# Varying an antibody Fv against a Chitinophaga HTH domain protein

The target is an HTH domain-containing protein from Chitinophaga, or possibly one domain of it.

Target sequence: MTIDILYRLEHIDNLIRIKGTGTPDQLAHRLGMSRRSLFDYLNLMKEYGAPIKYCSHRQSYYYETEGRFMAMCTFKEEGEEINI

Starting Fv, numbered sequentially along each of its VH and VL chains: VH: QVQLVESGGGVVRPGRSLRLSCAASGFTFSDDAMNWVRQAPGKGLEWVAYISNGGYVKYYRDSVKGRFTISRDDSKNTLYLQMNSLRTEDTAVYYCARDQAEETPSGDGISYIDVWGLGTTVTVSS VL: DIVMTQSPLSLSVTPGEPASISCRSSQSLLLVGGTNSLDWYLQKPGHSPQLLIYLGSNRFSGVPDRFSGSGSGTEYTLKISRVEAEDVGVYYCMQDKSNPPTFGQGTKLEIK

Backbone model:
């Protein structure tokens, strides 16, 4: 468990958007994690609405609809609007 | 019927080589990642090596890196373990095991090692 | 490497009675999405291992419902609600959260 979770989510999102992830095992290897851990990251992103699909011909994950996954941690005081 | 059958085990002196084979049947071998797992006499299970479907990603336990090479020939439905520079601590029954990935109804990816072979015995003694 | 420690190392159970096997990991096996990367295997005498439970608590196909897995983080338990003669063998837990995958040392189950 590390503070790098947000960095990893951002990295996965970027690779999916450009259709450059490779196979599940190749992506896991690039990220320095097990395939099981990678699936859990992808499952988390899907839980939050990312339309992730895998194309075996391209050997990449991709988003079925255009978009990006935004993972962030911020603090908001009650009644204050957060501008990003 | 899903089946994995290992062969190629034997008795050899330290420093020699053996090549293990694992013949797969009853499933689409090329779709799945594969493992080698060993069990020394009277001892527990110890993971040895992993190869992805397609064969492009491989992992090894530290004690066998540089000595063992995992490979696969999908046209023959066969997994291999080339074992060089064998040591007495490599003495074990060697199992091949299928590492299956699937998608749940909710769309989640999961994986597990579900099918194990019968095992082949490697004995390294002086 | 993540060290997996099982207890007890052996147990003797009267047929029909429950059995409980513990597995502790040196690091949390909780994945980022909340699942536990812990599997249970049974190796019957003279046989190769067979999968019982995957990802903490999911019973593999064909495994009787008297087997259940529970736990989270660093502590996990396999329970057999009513032990049968066919349950004899050595039980292993295994983590696959991080490479290399590692097994517990095994728990031998015998019939009293």
């Amino acid at each position: 468990m590390t503070i790098d979770i947000l960095y990893r989510l951002e990295h996965i999102d970027n690779l999916i958007r450009i259709k450059g992830t490779g196979t599940p095992d190749q992506l896991a290897h690039r990220l320095g994690m097990s395939r099981r851990s990678l699936f859990d990251y992808l499952n988390l992103m899907k839980e939050y609405g990312a339309p992730i699909k895998y194309c075996s011909h391209r050997q990449s994950y991709y988003y079925e609809t255009e978009g990006r996954f935004m993972a962030m941690c911020t603090f908001k005081e009650e009644g204050e609007e957060i501008n990003i | 019927q899903v089946q994995l059958v290992e062969s190629g085990g034997g008795v050899v002196r330290p420093g020699r080589s053996l090549r293990l084979s694992c013949a797969a049947s009853g499933f689409t071998f090329s779709d799945d990642a594969m493992n080698w797992v060993r069990q020394a006499p009277g001892k527990g299970l110890e993971w040895v090596a992993y190869i992805s479907n397609g064969g492009y990603v491989k992992y090894y336990r530290d004690s066998v890196k540089g000595r063992f090479t995992i490979s696969r020939d999908d046209s023959k439905n066969t997994l291999y373990l080339q074992m060089n520079s064998l040591r007495t601590e490599d003495t074990a029954v060697y199992y091949c095991a299928r590492d299956q990935a699937e998608e749940t109804p909710s769309g989640d990816g999961i994986s597990y090692i579900d099918v194990w072979g019968l095992g082949t015995t490697v004995t390294v003694s002086s | 490497d993540i060290v997996m420690t099982q207890s007890p190392l052996s147990l003797s159970v009267t047929p029909g009675e429950p059995a409980s096997i513990s597995c502790r990991s040196s690091q949390s096996l909780l994945l980022v999405g909340g699942t536990n990367s812990l599997d249970w295997y049974l190796q019957k005498p003279g046989h190769s291992p067979q999968l019982l439970i995957y990802l903490g608590s999911n019973r593999f196909s064909g495994v009787p419902d008297r087997f259940s897995g529970s736990g989270s983080g660093t502590e996990y338990t396999l329970k057999i609600s009513r032990v049968e003669a066919e349950d004899v063998g050595v039980y292993y837990c295994m983590q696959d959260k991080s490479n290399p995958p590692t097994f517990g040392q095994g728990t031998k189950l015998e019939i009293k």

All structures and outcomes here are computed predictions, and none has been checked by experiment.

## 1. VL G34R

Q: VL Gly34, in CDR-L1, only grazes target Asp40. With G34R, would you expect a stronger or weaker binder?

A: Neither; predicted binding is comparable to before. Arginine could in principle pair with Asp40, but it stays at the margin. Elsewhere, VH Tyr50 gains a hydrogen bond to target Arg35, to no evident benefit. The starting design remains the parent, the design on which the next variant is built.

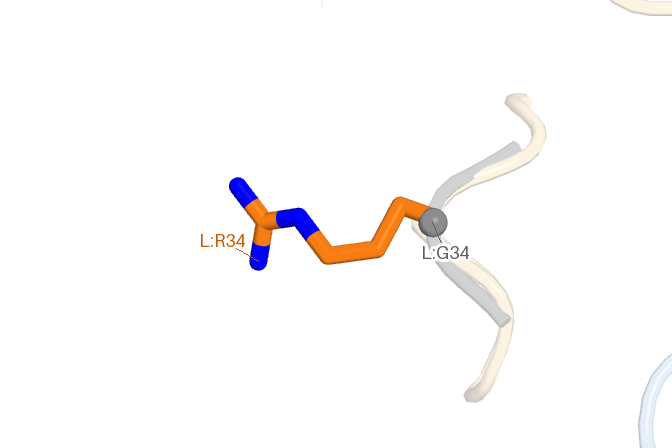
VL G34R, with the old residue gray and the new one orange; target residues, blue in close-ups, are too distant to be drawn here. Each close-up shows one of several predicted models, with close polar atoms joined by dashes; the discussion ignores those that don't recur across predictions.

## 2. VH D108R

Q: VH Asp108, in CDR-H3, rests against target Asn43. Is D108R a predicted upgrade over the parent?

A: Yes, a large one. Arg108 keeps the Asn43 contact and forms salt bridges with target Asp40 and Glu47, although VL Asp96 loses its backbone hydrogen bond to target Ser34. The likely explanation is electrostatic: a negative side chain near an acidic stretch of the target gives way to a positive one. This variant becomes the parent.

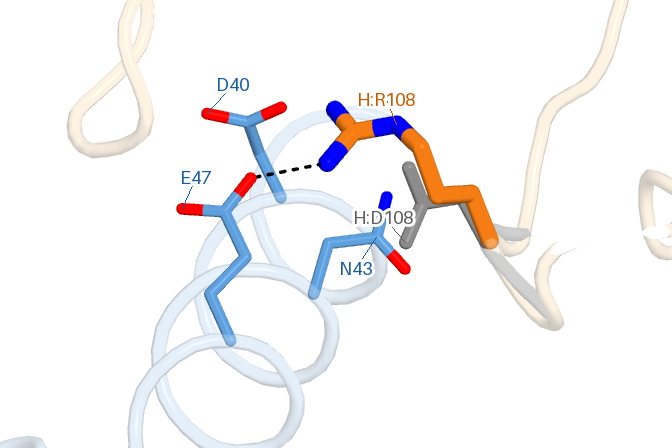
VH D108R with target Asp40, Asn43 and Glu47.

## 3. VH Y56S/Q100F

Q: VH Tyr56, in CDR-H2, brushes target Gln26, and VH Gln100, in CDR-H3, scarcely reaches target Arg35. What consequence does Y56S/Q100F have for modelled binding?

A: It is predicted to become stronger. Ser56 hydrogen bonds to Gln26, while Phe100 remains peripheral to Arg35. The short serine may place its hydroxyl better than tyrosine can, but neither substitution is tried alone, so the credit cannot be assigned. Both are carried forward.

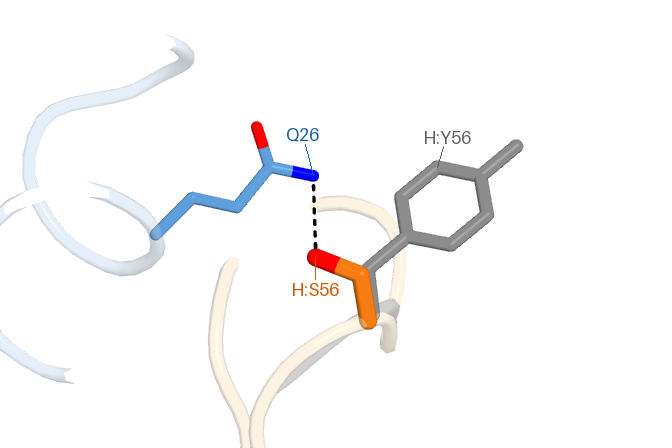
VH Y56S with target Gln26.

## 4. VH G109I

Q: VH Gly109, in CDR-H3, makes a backbone hydrogen bond to target Asn43. How would you summarise the effect of G109I?

A: Enhanced binding, by prediction. Ile109 preserves that bond and settles against target Phe39 and Leu42. Covering this hydrophobic part of the helix, which glycine has no side chain to do, probably accounts for the gain. VH Arg108 loses its salt bridge to target Glu47, yet the variant becomes the new parent.

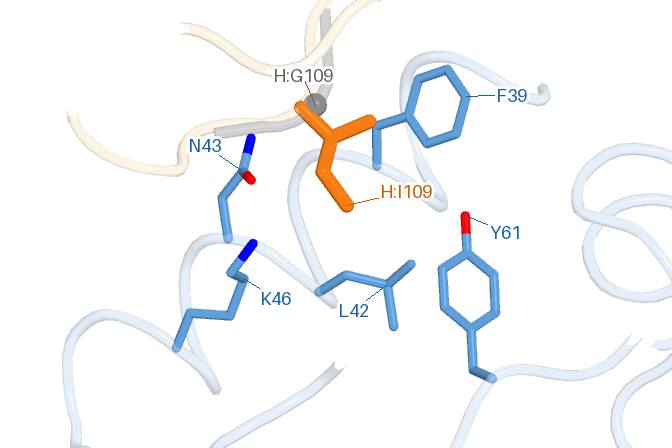
VH G109I with target Phe39, Leu42, Asn43, Lys46 and Tyr61.

## 5. VH S111Y

Q: VH Ser111, in CDR-H3, lies against target Phe39 and makes a backbone hydrogen bond to target Arg36. How does S111Y compare with the parent in predicted affinity?

A: It falls far short. Tyr111 contacts both residues and hydrogen bonds to the Arg36 backbone, but its surroundings suffer. VH Arg108 loses its salt bridge to target Asp40, VL Val32 its contact with target Leu44, and VL Lys97 its backbone hydrogen bond to target Ser37. The ring seems too bulky to fit without disturbing its neighbours. Serine stays.

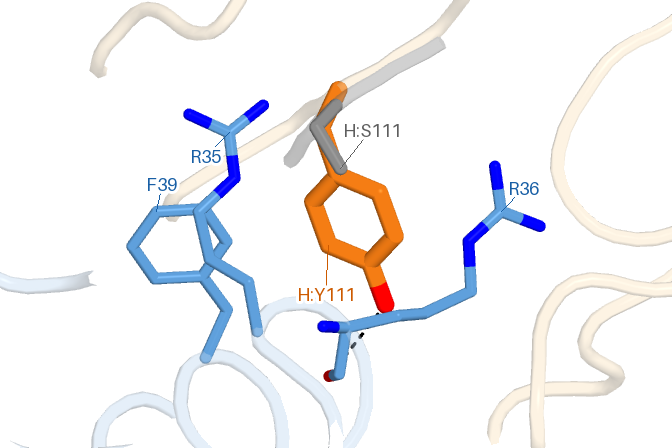
VH S111Y with target Arg35, Arg36 and Phe39.

## 6. VL S37D/L55R

Q: VL Ser37, in CDR-L1, hydrogen bonds to target Arg36, and VL Leu55, in CDR-L2, leans on the same residue. Judge S37D/L55R: does predicted binding drop?

A: Yes, it drops. Asp37 forms a salt bridge with Arg36, as does VL Asp96, but Arg55 finds no lasting contact. VH Ser111 loses its backbone bond to Arg36, and VH Arg108 switches from target Asp40 to Glu47. Replacing a hydrophobic support with a positive charge near Arg36 may outweigh the new ion pairs, though either substitution could be responsible. Neither is kept.

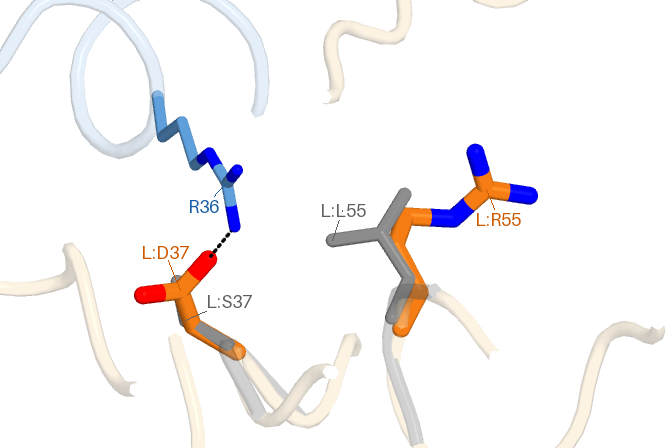
VL S37D/L55R with target Arg36.

## 7. VH N53K

Q: VH Asn53, in CDR-H2, has only a glancing contact with target Asp25. Would N53K give a stronger or weaker binder?

A: Neither, according to the prediction. Lys53 is just as marginal and forms no salt bridge with Asp25. Merely having an opposite charge nearby appears insufficient here, and the parent is unchanged.

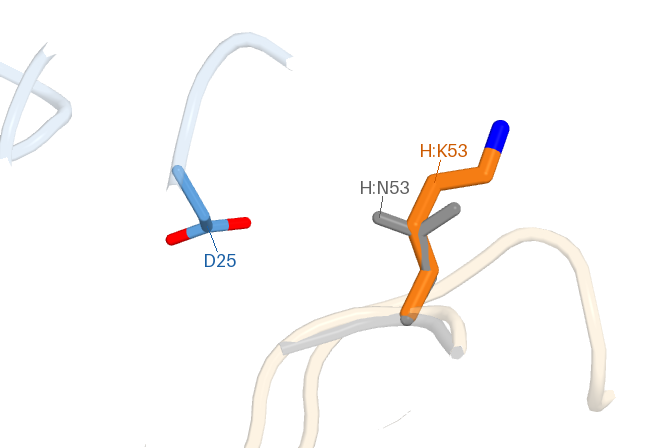
VH N53K with target Asp25.

## 8. VH R108K

Q: VH Arg108 pairs with target Asp40 and rests on target Asn43. Is R108K an upgrade for computed binding?

A: No, it is a sideways move. Lys108 retains the Asn43 contact without the salt bridge. This suggests that the large gain from D108R owes more to removing the negative charge, or supplying a positive one, than to a particular ion pair. The parent keeps arginine.

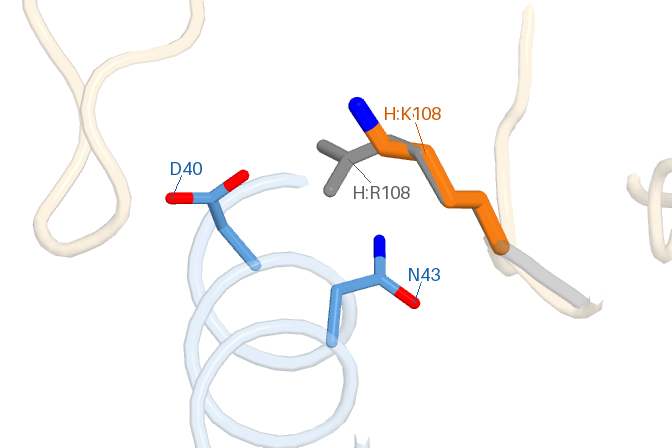
VH R108K with target Asp40 and Asn43.

## 9. VL T35S/N36S

Q: In CDR-L1, VL Thr35 hydrogen bonds to target Asp40, while VL Asn36 has no consistent partner on the target. What does T35S/N36S do to binding?

A: Predicted binding is essentially unchanged. Ser35 only skims Asp40, Ser36 stays unengaged, and VL Asp96 regains its backbone hydrogen bond to target Ser34. The threonine's bond may be worth little, or its loss may be offset. The pair is not adopted.

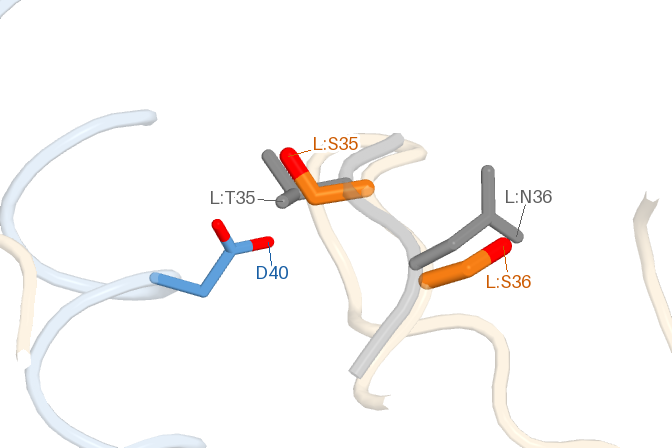
VL T35S/N36S with target Asp40.

## 10. VL L31D/S37Y

Q: VL Leu31, in CDR-L1, sits against target Ser37 and Asp40, and VL Ser37 hydrogen bonds to target Arg36. In brief, what follows from L31D/S37Y?

A: Greatly reduced binding in the model. Asp31 hydrogen bonds to target Ser37 but brings a negative charge close to Asp40. Tyr37 contacts target Arg36, Ser37 and Asp40, with hydrogen bonds to Asp40 and the Arg36 backbone. Meanwhile VH Arg108 loses its salt bridge to Asp40, and VL Lys97 its backbone bond to target Ser37. Repulsion and crowding are both plausible causes that this variant cannot separate. The parent stands.

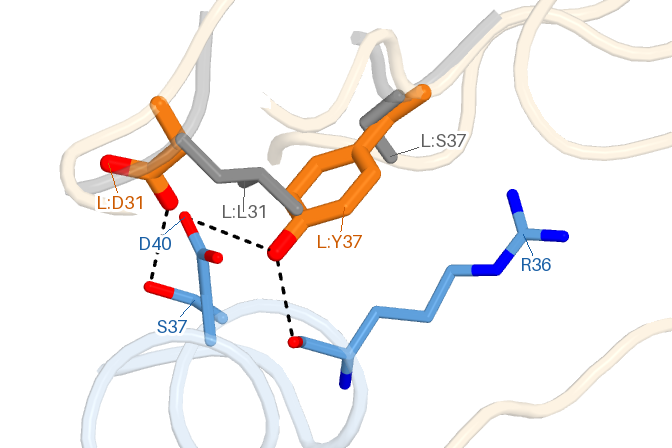
VL L31D/S37Y with target Arg36, Ser37 and Asp40.

## 11. VH V57H/I110M

Q: VH Val57, in CDR-H2, nestles against target Asp25, Gln26 and His29, while VH Ile110, in CDR-H3, just reaches target Phe39. How does V57H/I110M measure up to the parent in expected affinity?

A: It falls short. His57 touches the same residues as valine, and Met110 has no stable target contact. VH Ser56 loses its hydrogen bond to Gln26, while VH Arg108 regains its salt bridge to target Glu47. The larger histidine might unsettle the adjacent serine, but the contacts give no firm explanation and methionine may contribute. Both substitutions are set aside.

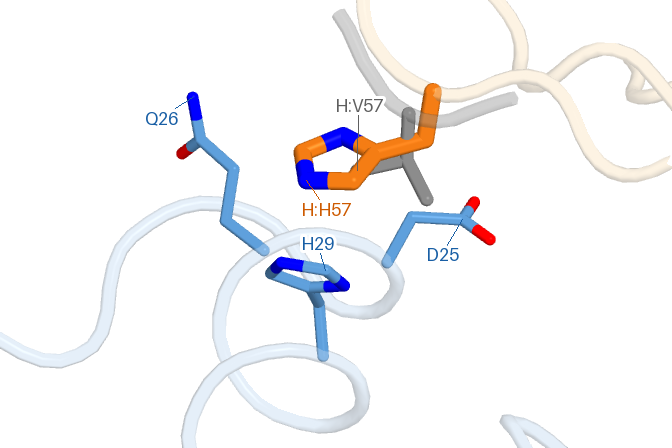
VH V57H with target Asp25, Gln26 and His29.

## 12. VH S111W

Q: VH Ser111 touches target Phe39 and has a backbone hydrogen bond to target Arg36. Does predicted binding drop with S111W?

A: Yes, steeply. Trp111 presses against target Arg36, Phe39 and Asp40, but the backbone bond is gone. VH Arg108 loses its salt bridge to Asp40, VL Val32 its packing against that residue, and VL Leu31 its contact with target Ser37. New salt bridges from VH Asp99 and VL Asp96 to Arg36 do not compensate. As with tyrosine, the site appears too tight for a large ring, and serine is retained.

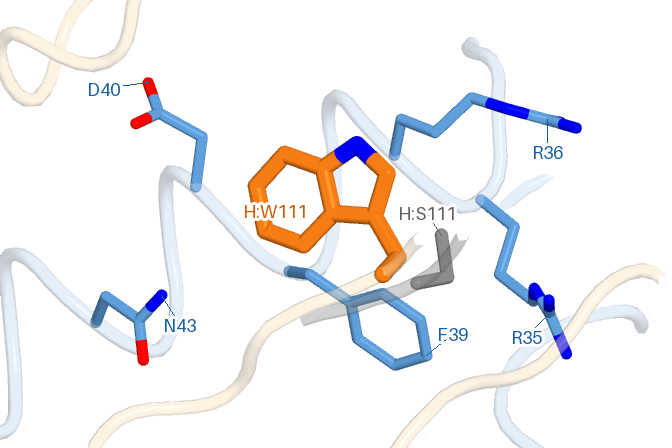
VH S111W with target Arg35, Arg36, Phe39, Asp40 and Asn43.

## 13. VL S37Q/L55Q

Q: VL Ser37 and VL Leu55 meet target Arg36 through a hydrogen bond and packing, respectively. If S37Q/L55Q were made, would you call the result stronger or weaker?

A: Weaker, as modelled. Gln37 touches Arg36 without the hydrogen bond, and Gln55 makes no persistent contact. As with S37D/L55R, VL Asp96 gains a salt bridge to Arg36, while VH Ser111 loses its bond to that residue and VH Arg108 its pairing with target Asp40. Since glutamine is neutral, poorer fit around Arg36 is a likelier common cause than charge alone. The parent is kept.

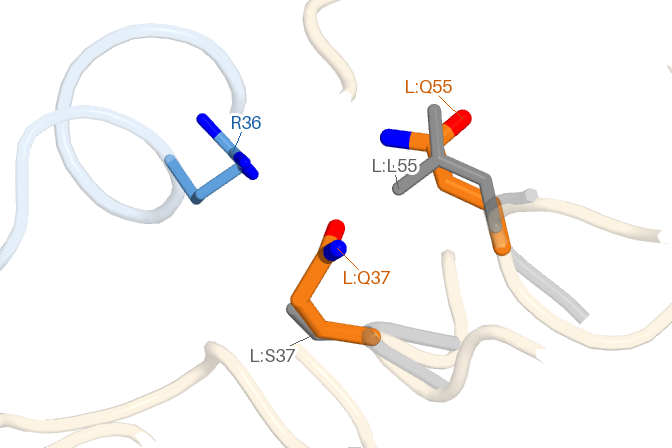
VL S37Q/L55Q with target Arg36.

## 14. VH A33S

Q: VH Ala33, in CDR-H1, lightly touches target Asp25 and Arg35. Is A33S a predicted upgrade?

A: No, it comes out about level. Ser33 hydrogen bonds to both residues, but those bonds may only repay the cost of taking polar groups away from water. Alanine remains in the parent.

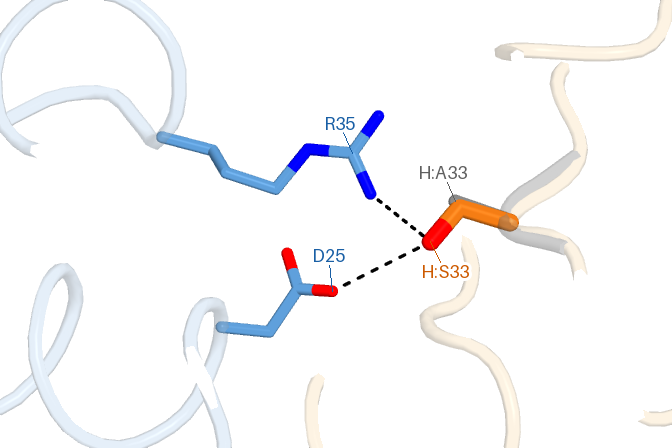
VH A33S with target Asp25 and Arg35.

## 15. VH Y59L

Q: VH Tyr59, in CDR-H2, hydrogen bonds to target His29. What consequence does Y59L have for binding?

A: Little or none is predicted. Leu59 cannot make the bond and hardly reaches His29. Elsewhere, VH Ser56 gains packing against target Gln26, and VL Asp96 and Asn99 pick up contacts with target Ser34. The tyrosine's bond therefore looks dispensable or replaceable. The substitution is not carried forward.

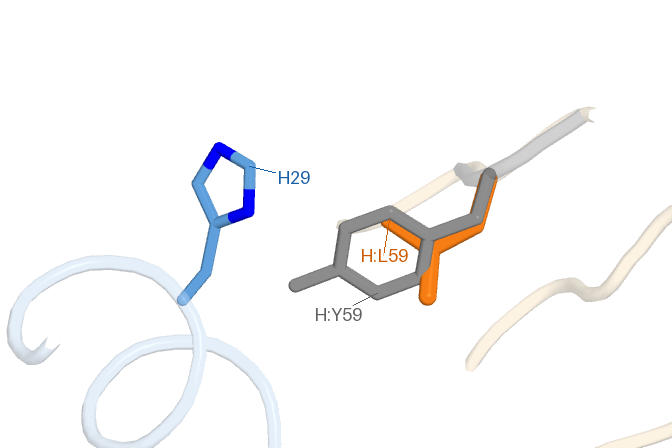
VH Y59L with target His29.

## 16. VL D96S

Q: VL Asp96, in CDR-L3, lies alongside target Arg36. How would you sum up D96S?

A: Predicted binding is much the same. Ser96 hydrogen bonds to Arg36 and makes a backbone bond to target Ser34, while VH Arg108 recovers its salt bridge to target Glu47. Asp96 forms no salt bridge with the target in the parent, which may be why its charge is expendable. The parent stays as it is.

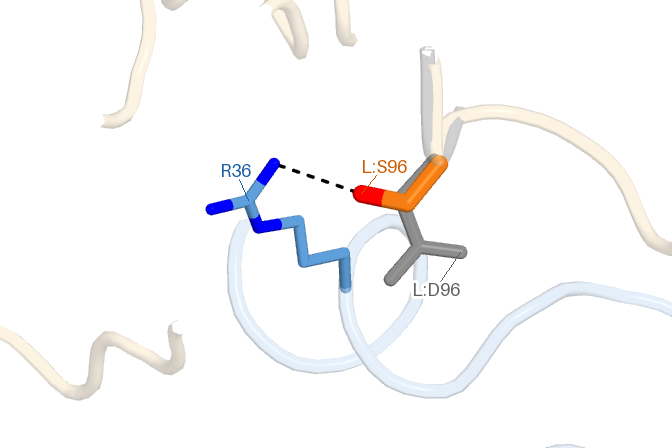
VL D96S with target Arg36.

## The best design and what the target favours

The best design is variant 4, which carries VH Y56S/Q100F/D108R/G109I with VL unchanged. It is predicted to bind far better than the start, and its interface is modelled with confidence.

Final sequence: VH: QVQLVESGGGVVRPGRSLRLSCAASGFTFSDDAMNWVRQAPGKGLEWVAYISNGGSVKYYRDSVKGRFTISRDDSKNTLYLQMNSLRTEDTAVYYCARDFAEETPSGRIISYIDVWGLGTTVTVSS VL: DIVMTQSPLSLSVTPGEPASISCRSSQSLLLVGGTNSLDWYLQKPGHSPQLLIYLGSNRFSGVPDRFSGSGSGTEYTLKISRVEAEDVGVYYCMQDKSNPPTFGQGTKLEIK

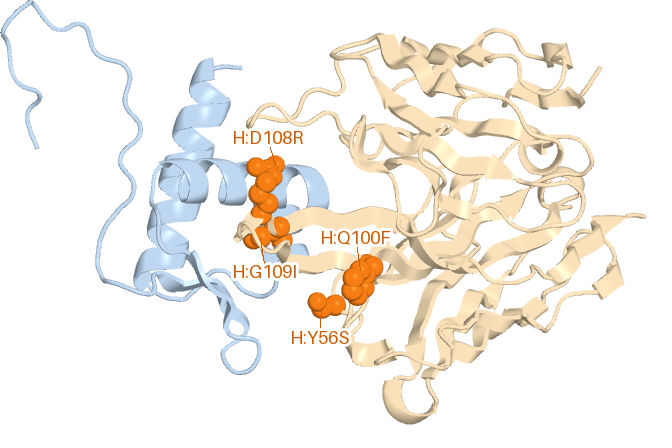
The whole final complex, with the target pale blue, the binder pale orange and side chains that differ from the start as orange spheres.

The clearest gains lie where CDR-H3 meets the target helix bearing Phe39, Asp40 and Asn43. The predictions favour arginine or lysine over aspartate at VH 108, and a hydrophobic side chain such as isoleucine at VH 109 to cover target Phe39 and Leu42. At VH 111 they favour the small serine.

Other preferences rest on paired substitutions and are less certain individually. These are VH Ser56 with Phe100, VH Val57 with Ile110, VL Ser37 with Leu55 around target Arg36, and the uncharged VL Leu31 beside target Asp40. Salt bridges from VH Asp99, VH Glu103 and VL Asp39 to target Arg35, Lys46 and Arg36, respectively, also support the modelled interface, as does packing by VL Val32, but none of these positions is varied.

The predictions argue against large rings at VH 111, acidic side chains close to target Asp40, and replacing VL Ser37 and Leu55 together. Extra hydrogen bonds or peripheral charges earn little by themselves. What they favour is complementary charge and hydrophobic cover that preserve the fit around target Arg36 and Asp40.